Biochemist: What surface of the target does this nanobody cover?

Structural biologist: The target is the copper chaperone NosL from Flavobacteriaceae, and the modelled site is mostly loops, with a helical stretch alongside. All the structures and outcomes here are computed, and none has been checked by experiment.

Biochemist: The target sequence is: MKYTSILLISLLILGGCKIDSDPINYGSDACHYCSMTIVDKQHATEYVTDTGKAFKFDAIECMMNDLKDTNDTKIALFLVNDFENPGQLINGTKATYLISKNITSPMGGNLSAFENRAAADSVQSELQGELFTWEELKKRLTNQ

The starting nanobody is: EVQLVESGGGLVQAGGSLRLSCVASGITLDGSNMAWYRQPPGNERDWVATIIGSVPFYADSVKGRFTVSRDNAKNTLYLQMNSLEPEDTATYYCWDNSHRIWGQGTLVTVSS

Here is the predicted structure of the unmutated complex.
């Protein structure tokens, strides 16, 4: 019975490898969509496929444009920088998004992401713009 | 040619202050997204502060000690650094997000 329990644990470990982000090397990694060097920590993004392959972008709009041609049912992680705590990637599907022409983004989509709605509301009150959930943003950008 | 040139770095004792300047040439600062980054020795370049128009944003590690500002008439971005700590030792870079250019950097060394 002890060997049976060890085998189950070993099988779970072997069959359950965790899909994780790949660190973005700012100043050296290139955006998968536009080929520019990724330098802006407030706007950089990443998605990771269900096989663990990471694709990195210098802006939210770059990632979203790349996803138009990608079967996103094979994407395990959508990761964005929190505009107010950059360098820490957060779950993009739970983030609040702001489109504001007063916040220039690397590729001109003027998209910023925030970990919670209250943070996004505060920035919107100062810099104007329109707030979106992940699903609202996807719908807006797909219907362009 | 578009350039950003930082100055004002140097050696300072802990608790001291420095003011960094970043002068833009070849462009006019027009309220665009400007930022300060720093690269500690042997480490990655880290975000310090951003200013958009007159609205500043700060990394938690510098809030209350650092102030970012700009003078559009002088085409200059500033970083006022107070209550400096040895952990603030880094090369400080000016970044213009609209034109995607870095300055050359200015070294700040904070001795204990």
């Amino acid at each position: 019975m002890k060997y049976t329990s060890i085998l189950l644990i070993s099988l779970l470990i072997l069959g359950g490898c965790k899909i994780d982000s790949d660190p973005i090397n700012y100043g050296s990694d290139a955006c998968h969509y536009c080929s520019m060097t990724i330098v802006d920590k407030q706007h950089a993004t990443e998605y990771v496929t269900d096989t663990g392959k990471a694709f990195k972008f210098d802006a939210i709009e770059c990632m979203m444009n790349d996803l138009k041609d990608t079967n996103d049912t094979k994407i395990a992680l959508f990761l964005v920088n929190d505009f107010e705590n950059p360098g820490q990637l957060i779950n993009g599907t739970k983030a609040t998004y702001l489109i504001s022409k007063n916040i220039t983004s690397p590729m001109g989509g003027n998209l910023s992401a925030f970990e919670n709605r209250a943070a996004a509301d505060s920035v919107q009150s100062e810099l104007q713009g329109e707030l979106f959930t992940w699903e609202e943003l996807k719908k807006r950008l797909t219907n362009q | 040619e578009v350039q950003l040139v930082e100055s004002g770095g140097g050696l300072v004792q802990a608790g001291g202050s420095l003011r960094l300047s970043c002068v833009a040439s070849g462009i006019t600062l027009d309220g665009s997204n400007m930022a300060w980054y720093r690269q500690p020795p042997g480490n990655e370049r880290d975000w310090v502060a951003t200013i958009i128009g007159s609205v500043p944003f700060y990394a938690d590690s510098v809030k209350g000690r650092f102030t970012v500002s700009r003078d559009n008439a002088k085409n200059t971005l500033y970083l006022q650094m107070n209550s400096l700590e040895p952990e603030d030792t880094a090369t400080y870079y000016c970044w213009d997000n609209s034109h995607r250019i870095w300055g050359q950097g200015t070294l700040v060394t904070v001795s204990s």

Numbering runs sequentially along each chain, without an antibody scheme. What does V55L do in the binder's CDR2?

Structural biologist: It is predicted to be harmful. Leucine is longer than valine and branches farther from the backbone. Neither the starting design nor this variant has a reliable placement on the target, so contacts cannot explain the loss. The start remains the running best.

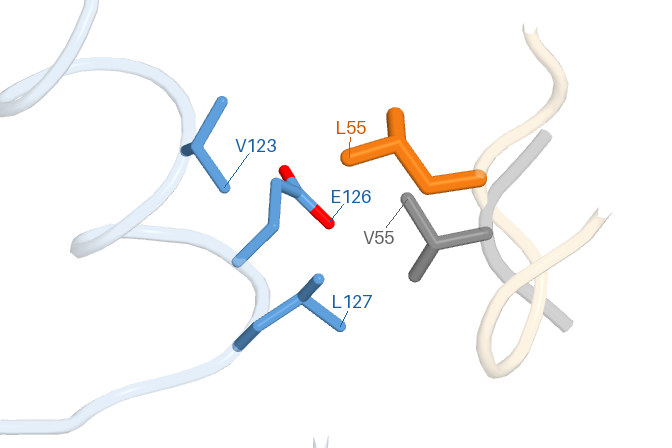
V55L near target V123, E126 and L127, with the old side chain in gray, the new one in orange and target residues in blue. Dashes in these pictures mark polar contacts in a single prediction; the discussion ignores those that don't recur across predictions.

Biochemist: What about S98G, in CDR3?

Structural biologist: Predicted affinity is essentially unchanged. The serine has no dependable contacts to compare, and glycine, with no side chain, only grazes target T104. The substitution is not kept.

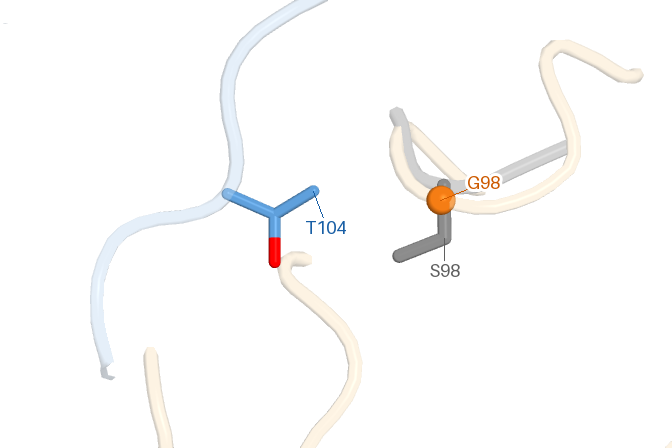
S98G beside target T104.

Biochemist: And F57K, in CDR2?

Structural biologist: Predicted affinity falls. A flat aromatic ring gives way to a flexible, positively charged chain, which is costlier to bury. With the binding mode still uncertain, that is only a possible reason.

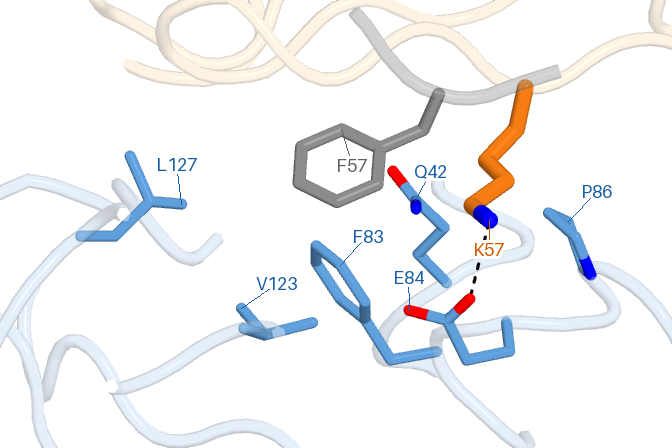
F57K with target F83, E84, V123 and L127.

Biochemist: How does N33W+F57W fare?

Structural biologist: The pair is predicted to be harmful. It adds bulky indole rings to both CDR1 and CDR2 without settling the nanobody on the target, and I cannot divide the blame between them.

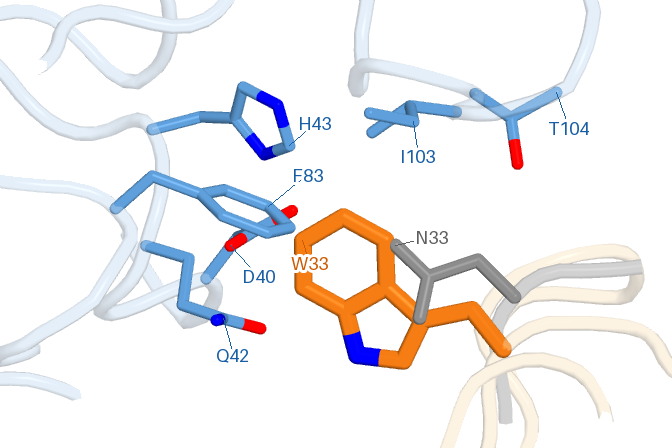
N33W with target D40, Q42, H43 and T104.

Biochemist: What happens with I52L+R100E?

Structural biologist: Predicted affinity falls here too. One substitution moves a hydrophobic branch in CDR2, and the other reverses a charge in CDR3. Either could matter, and there is no trustworthy interface to distinguish them.

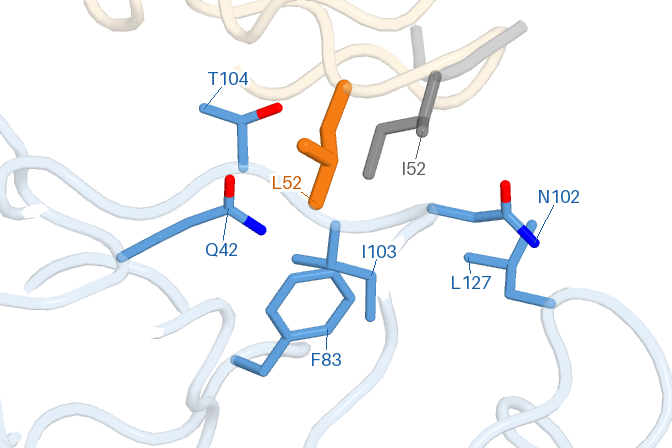
I52L with target N102, I103 and L127.

Biochemist: What does F57M do?

Structural biologist: It is predicted to be harmful. Methionine is hydrophobic but flexible and lacks a ring, so greasiness alone may not suffice here. The placement remains too uncertain to confirm that.

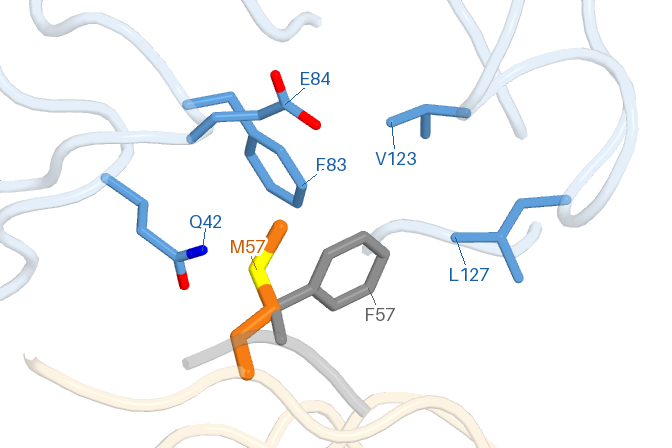
F57M with target F83, E84, V123 and L127.

Biochemist: And T50Y+N97Y?

Structural biologist: Together they lower predicted affinity. Two small polar residues, in CDR2 and CDR3, become large aromatics. Crowding is conceivable, but the model offers no firm contacts before or after.

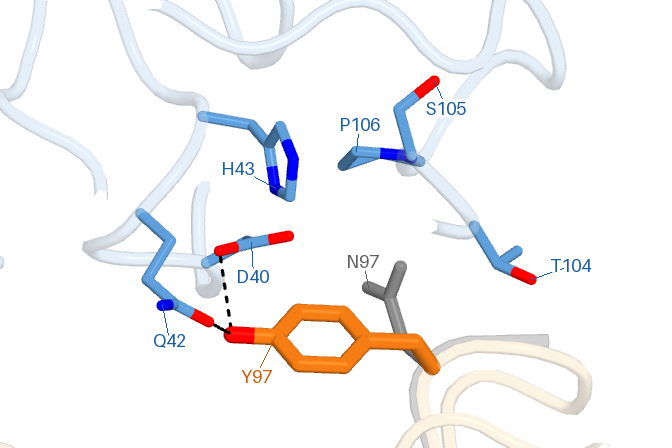
N97Y with target D40, H43, T104 and P106.

Biochemist: How about S98L?

Structural biologist: That is predicted to be harmless, with no real gain. Leucine offers more nonpolar surface than serine but finds no lasting partner on the target, so it is not carried forward.

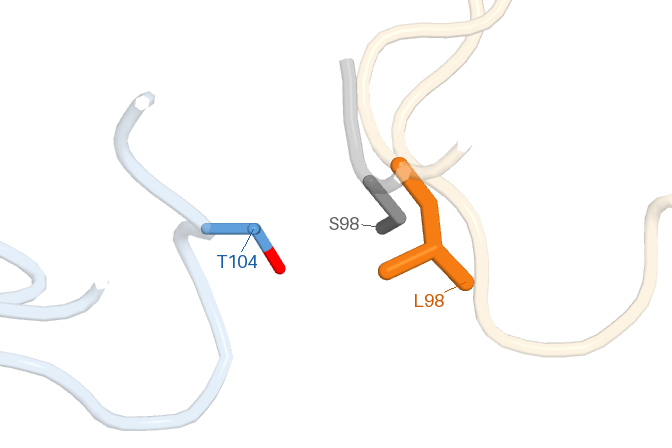
S98L beside target T104.

Biochemist: What about F57R?

Structural biologist: Predicted affinity falls. Arginine has a planar tip, but one that is charged and prefers water or polar partners. The binding mode is again unresolved, so no specific lost contact accounts for the result.

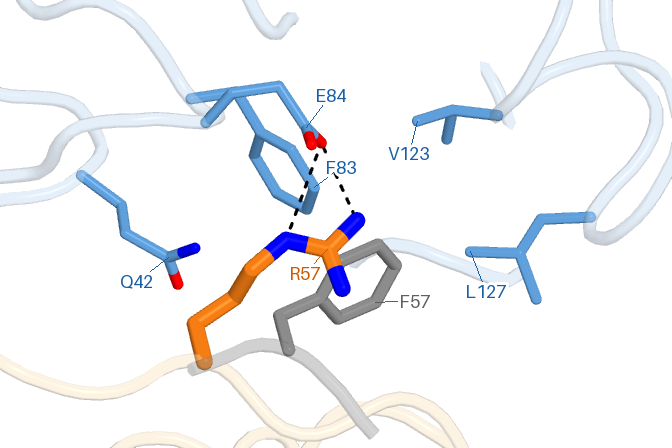
F57R with target F83, E84, V123 and L127.

Biochemist: What does N97Y do alone?

Structural biologist: It is predicted to be harmful, though no reliable contacts show why. This tyrosine is thus unfavorable without T50Y, whose own effect stays unknown. The running best is still the starting design.

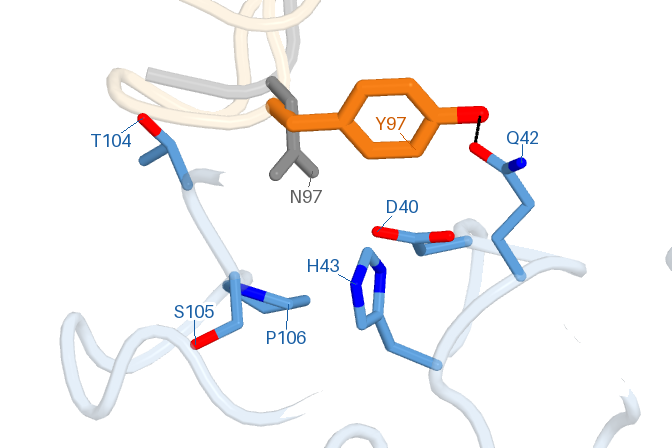
N97Y with target D40, H43, T104 and P106.

Biochemist: And S98V?

Structural biologist: Predicted affinity rises sharply. The nanobody now takes up a well-defined position, with its V98 resting against T104 in a target loop. I infer that a short, branched, nonpolar side chain suits that threonine, where serine is too polar, glycine offers too little and leucine has the wrong shape. This variant becomes the running best.

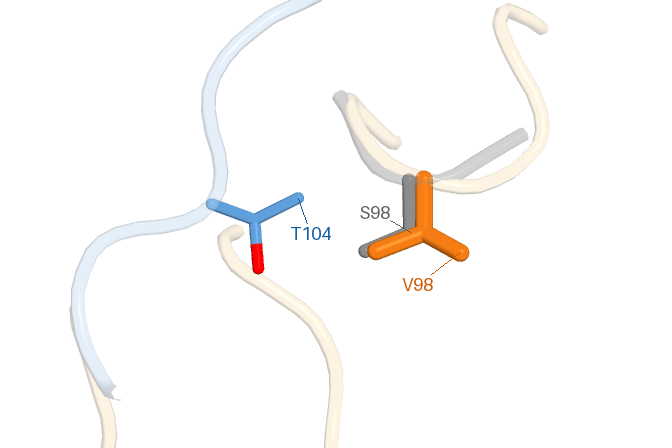
S98V beside target T104.

Biochemist: On that background, what does F57L do?

Structural biologist: It is predicted to be very harmful. In the running best, binder F57 lies against target F83 and E84 in a loop and V123 and L127 in the helical stretch. With leucine, the whole placement becomes uncertain. A broad, rigid ring probably bridges this largely hydrophobic patch, which would also fit the losses with lysine, methionine and arginine.

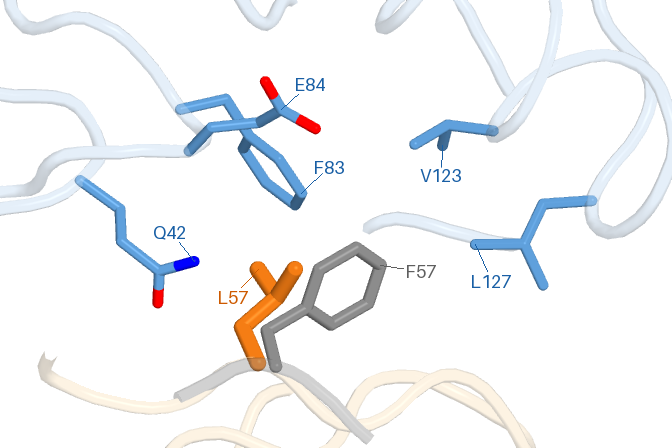
F57L with target F83, E84, V123 and L127.

Biochemist: What about V98T?

Structural biologist: Predicted affinity falls steeply. The packing of binder V98 against target T104 gives way to an unresolved binding mode. Threonine has nearly valine's shape, with a hydroxyl replacing one methyl, so the position seems to need nonpolar character as well as the right size. Valine stays.

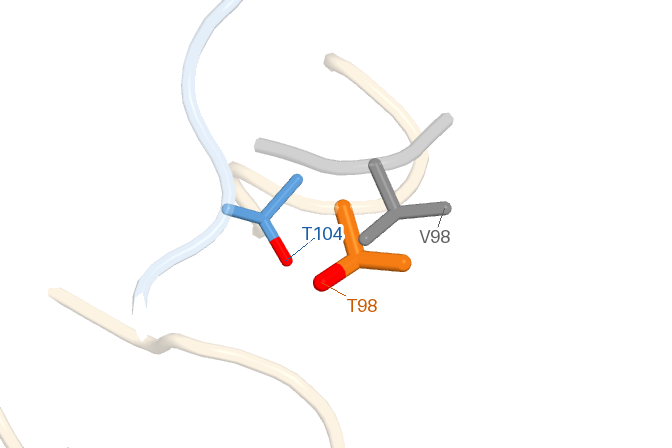
V98T beside target T104.

Biochemist: How does V55I+F57Y come out?

Structural biologist: The combination is predicted to be strongly harmful. Binder V55 sits against E126 and L127 on the target helix, next to the patch under F57, and the variant has no dependable placement. Adding just a carbon and a hydroxyl may overfill a snug fit, but neither substitution is isolated, so both are dropped without a culprit.

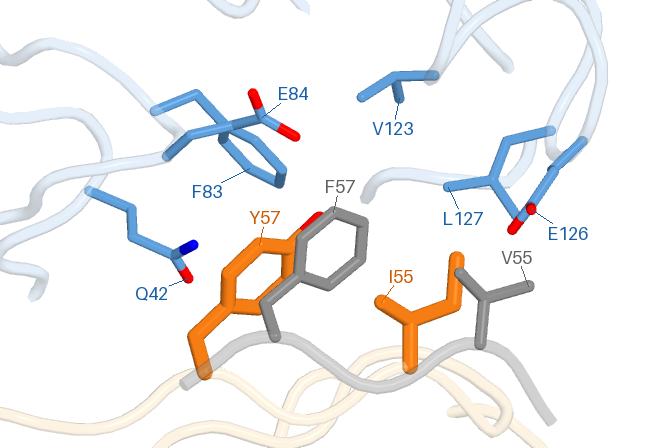
V55I+F57Y with target F83, E84, V123, E126 and L127.

Biochemist: And G53L+P56T, both in CDR2?

Structural biologist: Predicted affinity rises by a large margin. Binder G53 makes no consistent contact, whereas L53 packs against target N102, and binder I52 now does so too. Position 56 has no persistent target contact as either proline or threonine. Elsewhere, binder N33 loses its packing against target T104, and the hydrogen bond from binder N97 shifts from that threonine's backbone to its side chain.

Covering N102 is a plausible source of the gain, but removing proline could also let the loop adjust, so the credit belongs to the pair. Both join S98V in the running best.

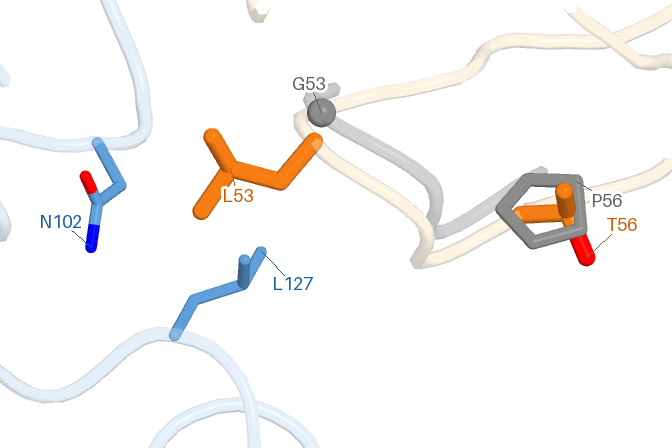
G53L+P56T with target N102 and L127.

Biochemist: What does F57L do in this setting?

Structural biologist: Predicted affinity falls sharply again. This time the nanobody stays in place, which shows what is lost. Phenylalanine touches target F83, E84, V123 and L127, while leucine keeps only F83 and E84. That supports the idea that the ring spans the gap from loop to helix. F57 stays.

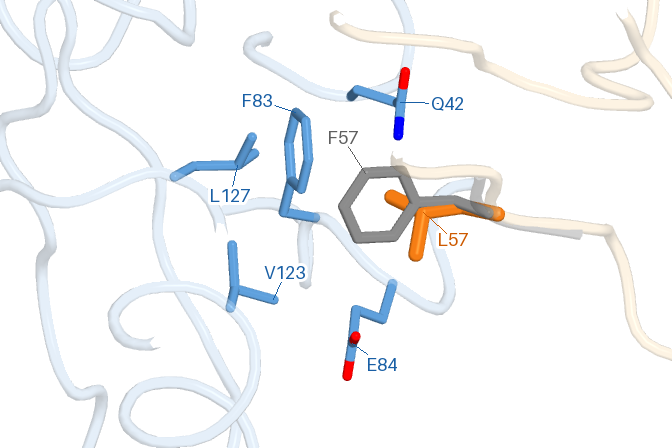
F57L with target F83, E84, V123 and L127.

Biochemist: What about N97K, in CDR3?

Structural biologist: It is predicted to be helpful. The asparagine hydrogen-bonds to target D40 and T104, whereas lysine forms a salt bridge with D40 and a hydrogen bond to H43. Meanwhile, binder N33 regains its packing on target T104 and adds a hydrogen bond to the backbone of N102. A flexible, positive side chain probably suits this acidic, polar spot, unlike the bulky, neutral tyrosine tried on the starting design. N97K enters the running best.

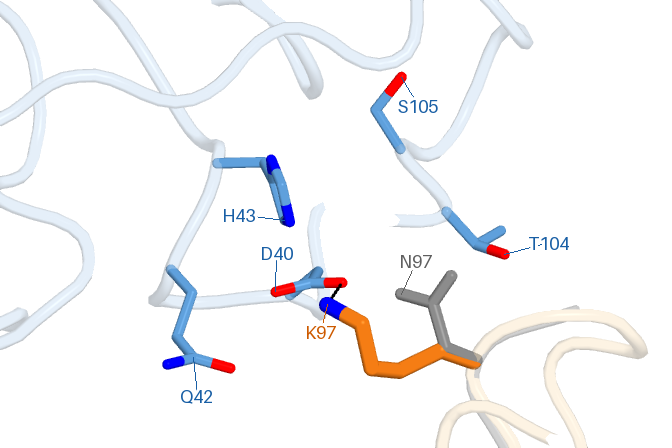
N97K with target D40, H43 and T104.

Biochemist: And Y58R, in CDR2?

Structural biologist: Predicted affinity holds about level. Tyrosine and arginine both just brush target E84. Although that glutamate is a potential charge partner, no salt bridge appears, perhaps because the position is too peripheral. Y58 is retained.

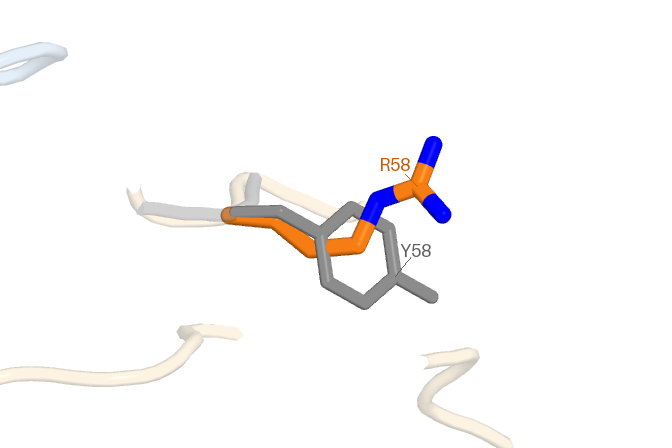
Y58R, with no target residue close enough to be drawn.

Biochemist: Which design is best overall?

Structural biologist: The one carrying G53L+P56T+N97K+S98V. Its predicted affinity is far above that of the start, and its interface is modelled with confidence.

Its sequence is: EVQLVESGGGLVQAGGSLRLSCVASGITLDGSNMAWYRQPPGNERDWVATIILSVTFYADSVKGRFTVSRDNAKNTLYLQMNSLEPEDTATYYCWDKVHRIWGQGTLVTVSS

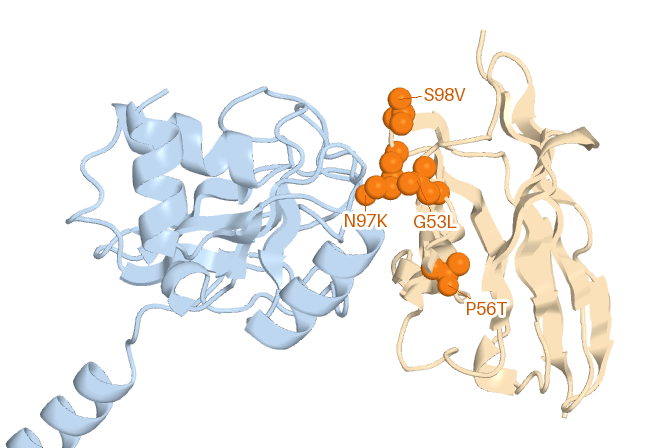
The whole final complex, with the target in pale blue, the binder in pale orange and side chains that differ from the start as orange spheres.

Biochemist: What does this target want from a binder, then?

Structural biologist: The predictions favor closely fitted nonpolar side chains at several spots. Binder F57 spans target F83, E84, V123 and L127, with V55 beside it on E126 and L127. Binder I52 covers target N102, I103 and L127, and L53, introduced together with T56, adds to the cover on N102. At binder position 98, compact valine is the preferred partner for target T104.

Among polar contacts, the models favor lysine at 97, facing target D40 and H43. They also show binder N33 hydrogen-bonding to target N102 and T104, and T50 to Q42. In CDR3, W95 lies on target V39, while R100 rests on M36 and bonds to the backbone of T37. The framework contributes as well: Y37, R45 and D46 engage target K41, the last through a salt bridge, and W47 lies against Q42 and P86. None of these supporting residues is varied alone, so their individual importance is less certain.

The predictions argue against charged or aliphatic replacements for binder F57, tyrosine at 97, and extra bulk at 55 and 57 together. At 98, they favor avoiding a hydroxyl, and neither glycine nor the longer leucine offers the gain that valine does.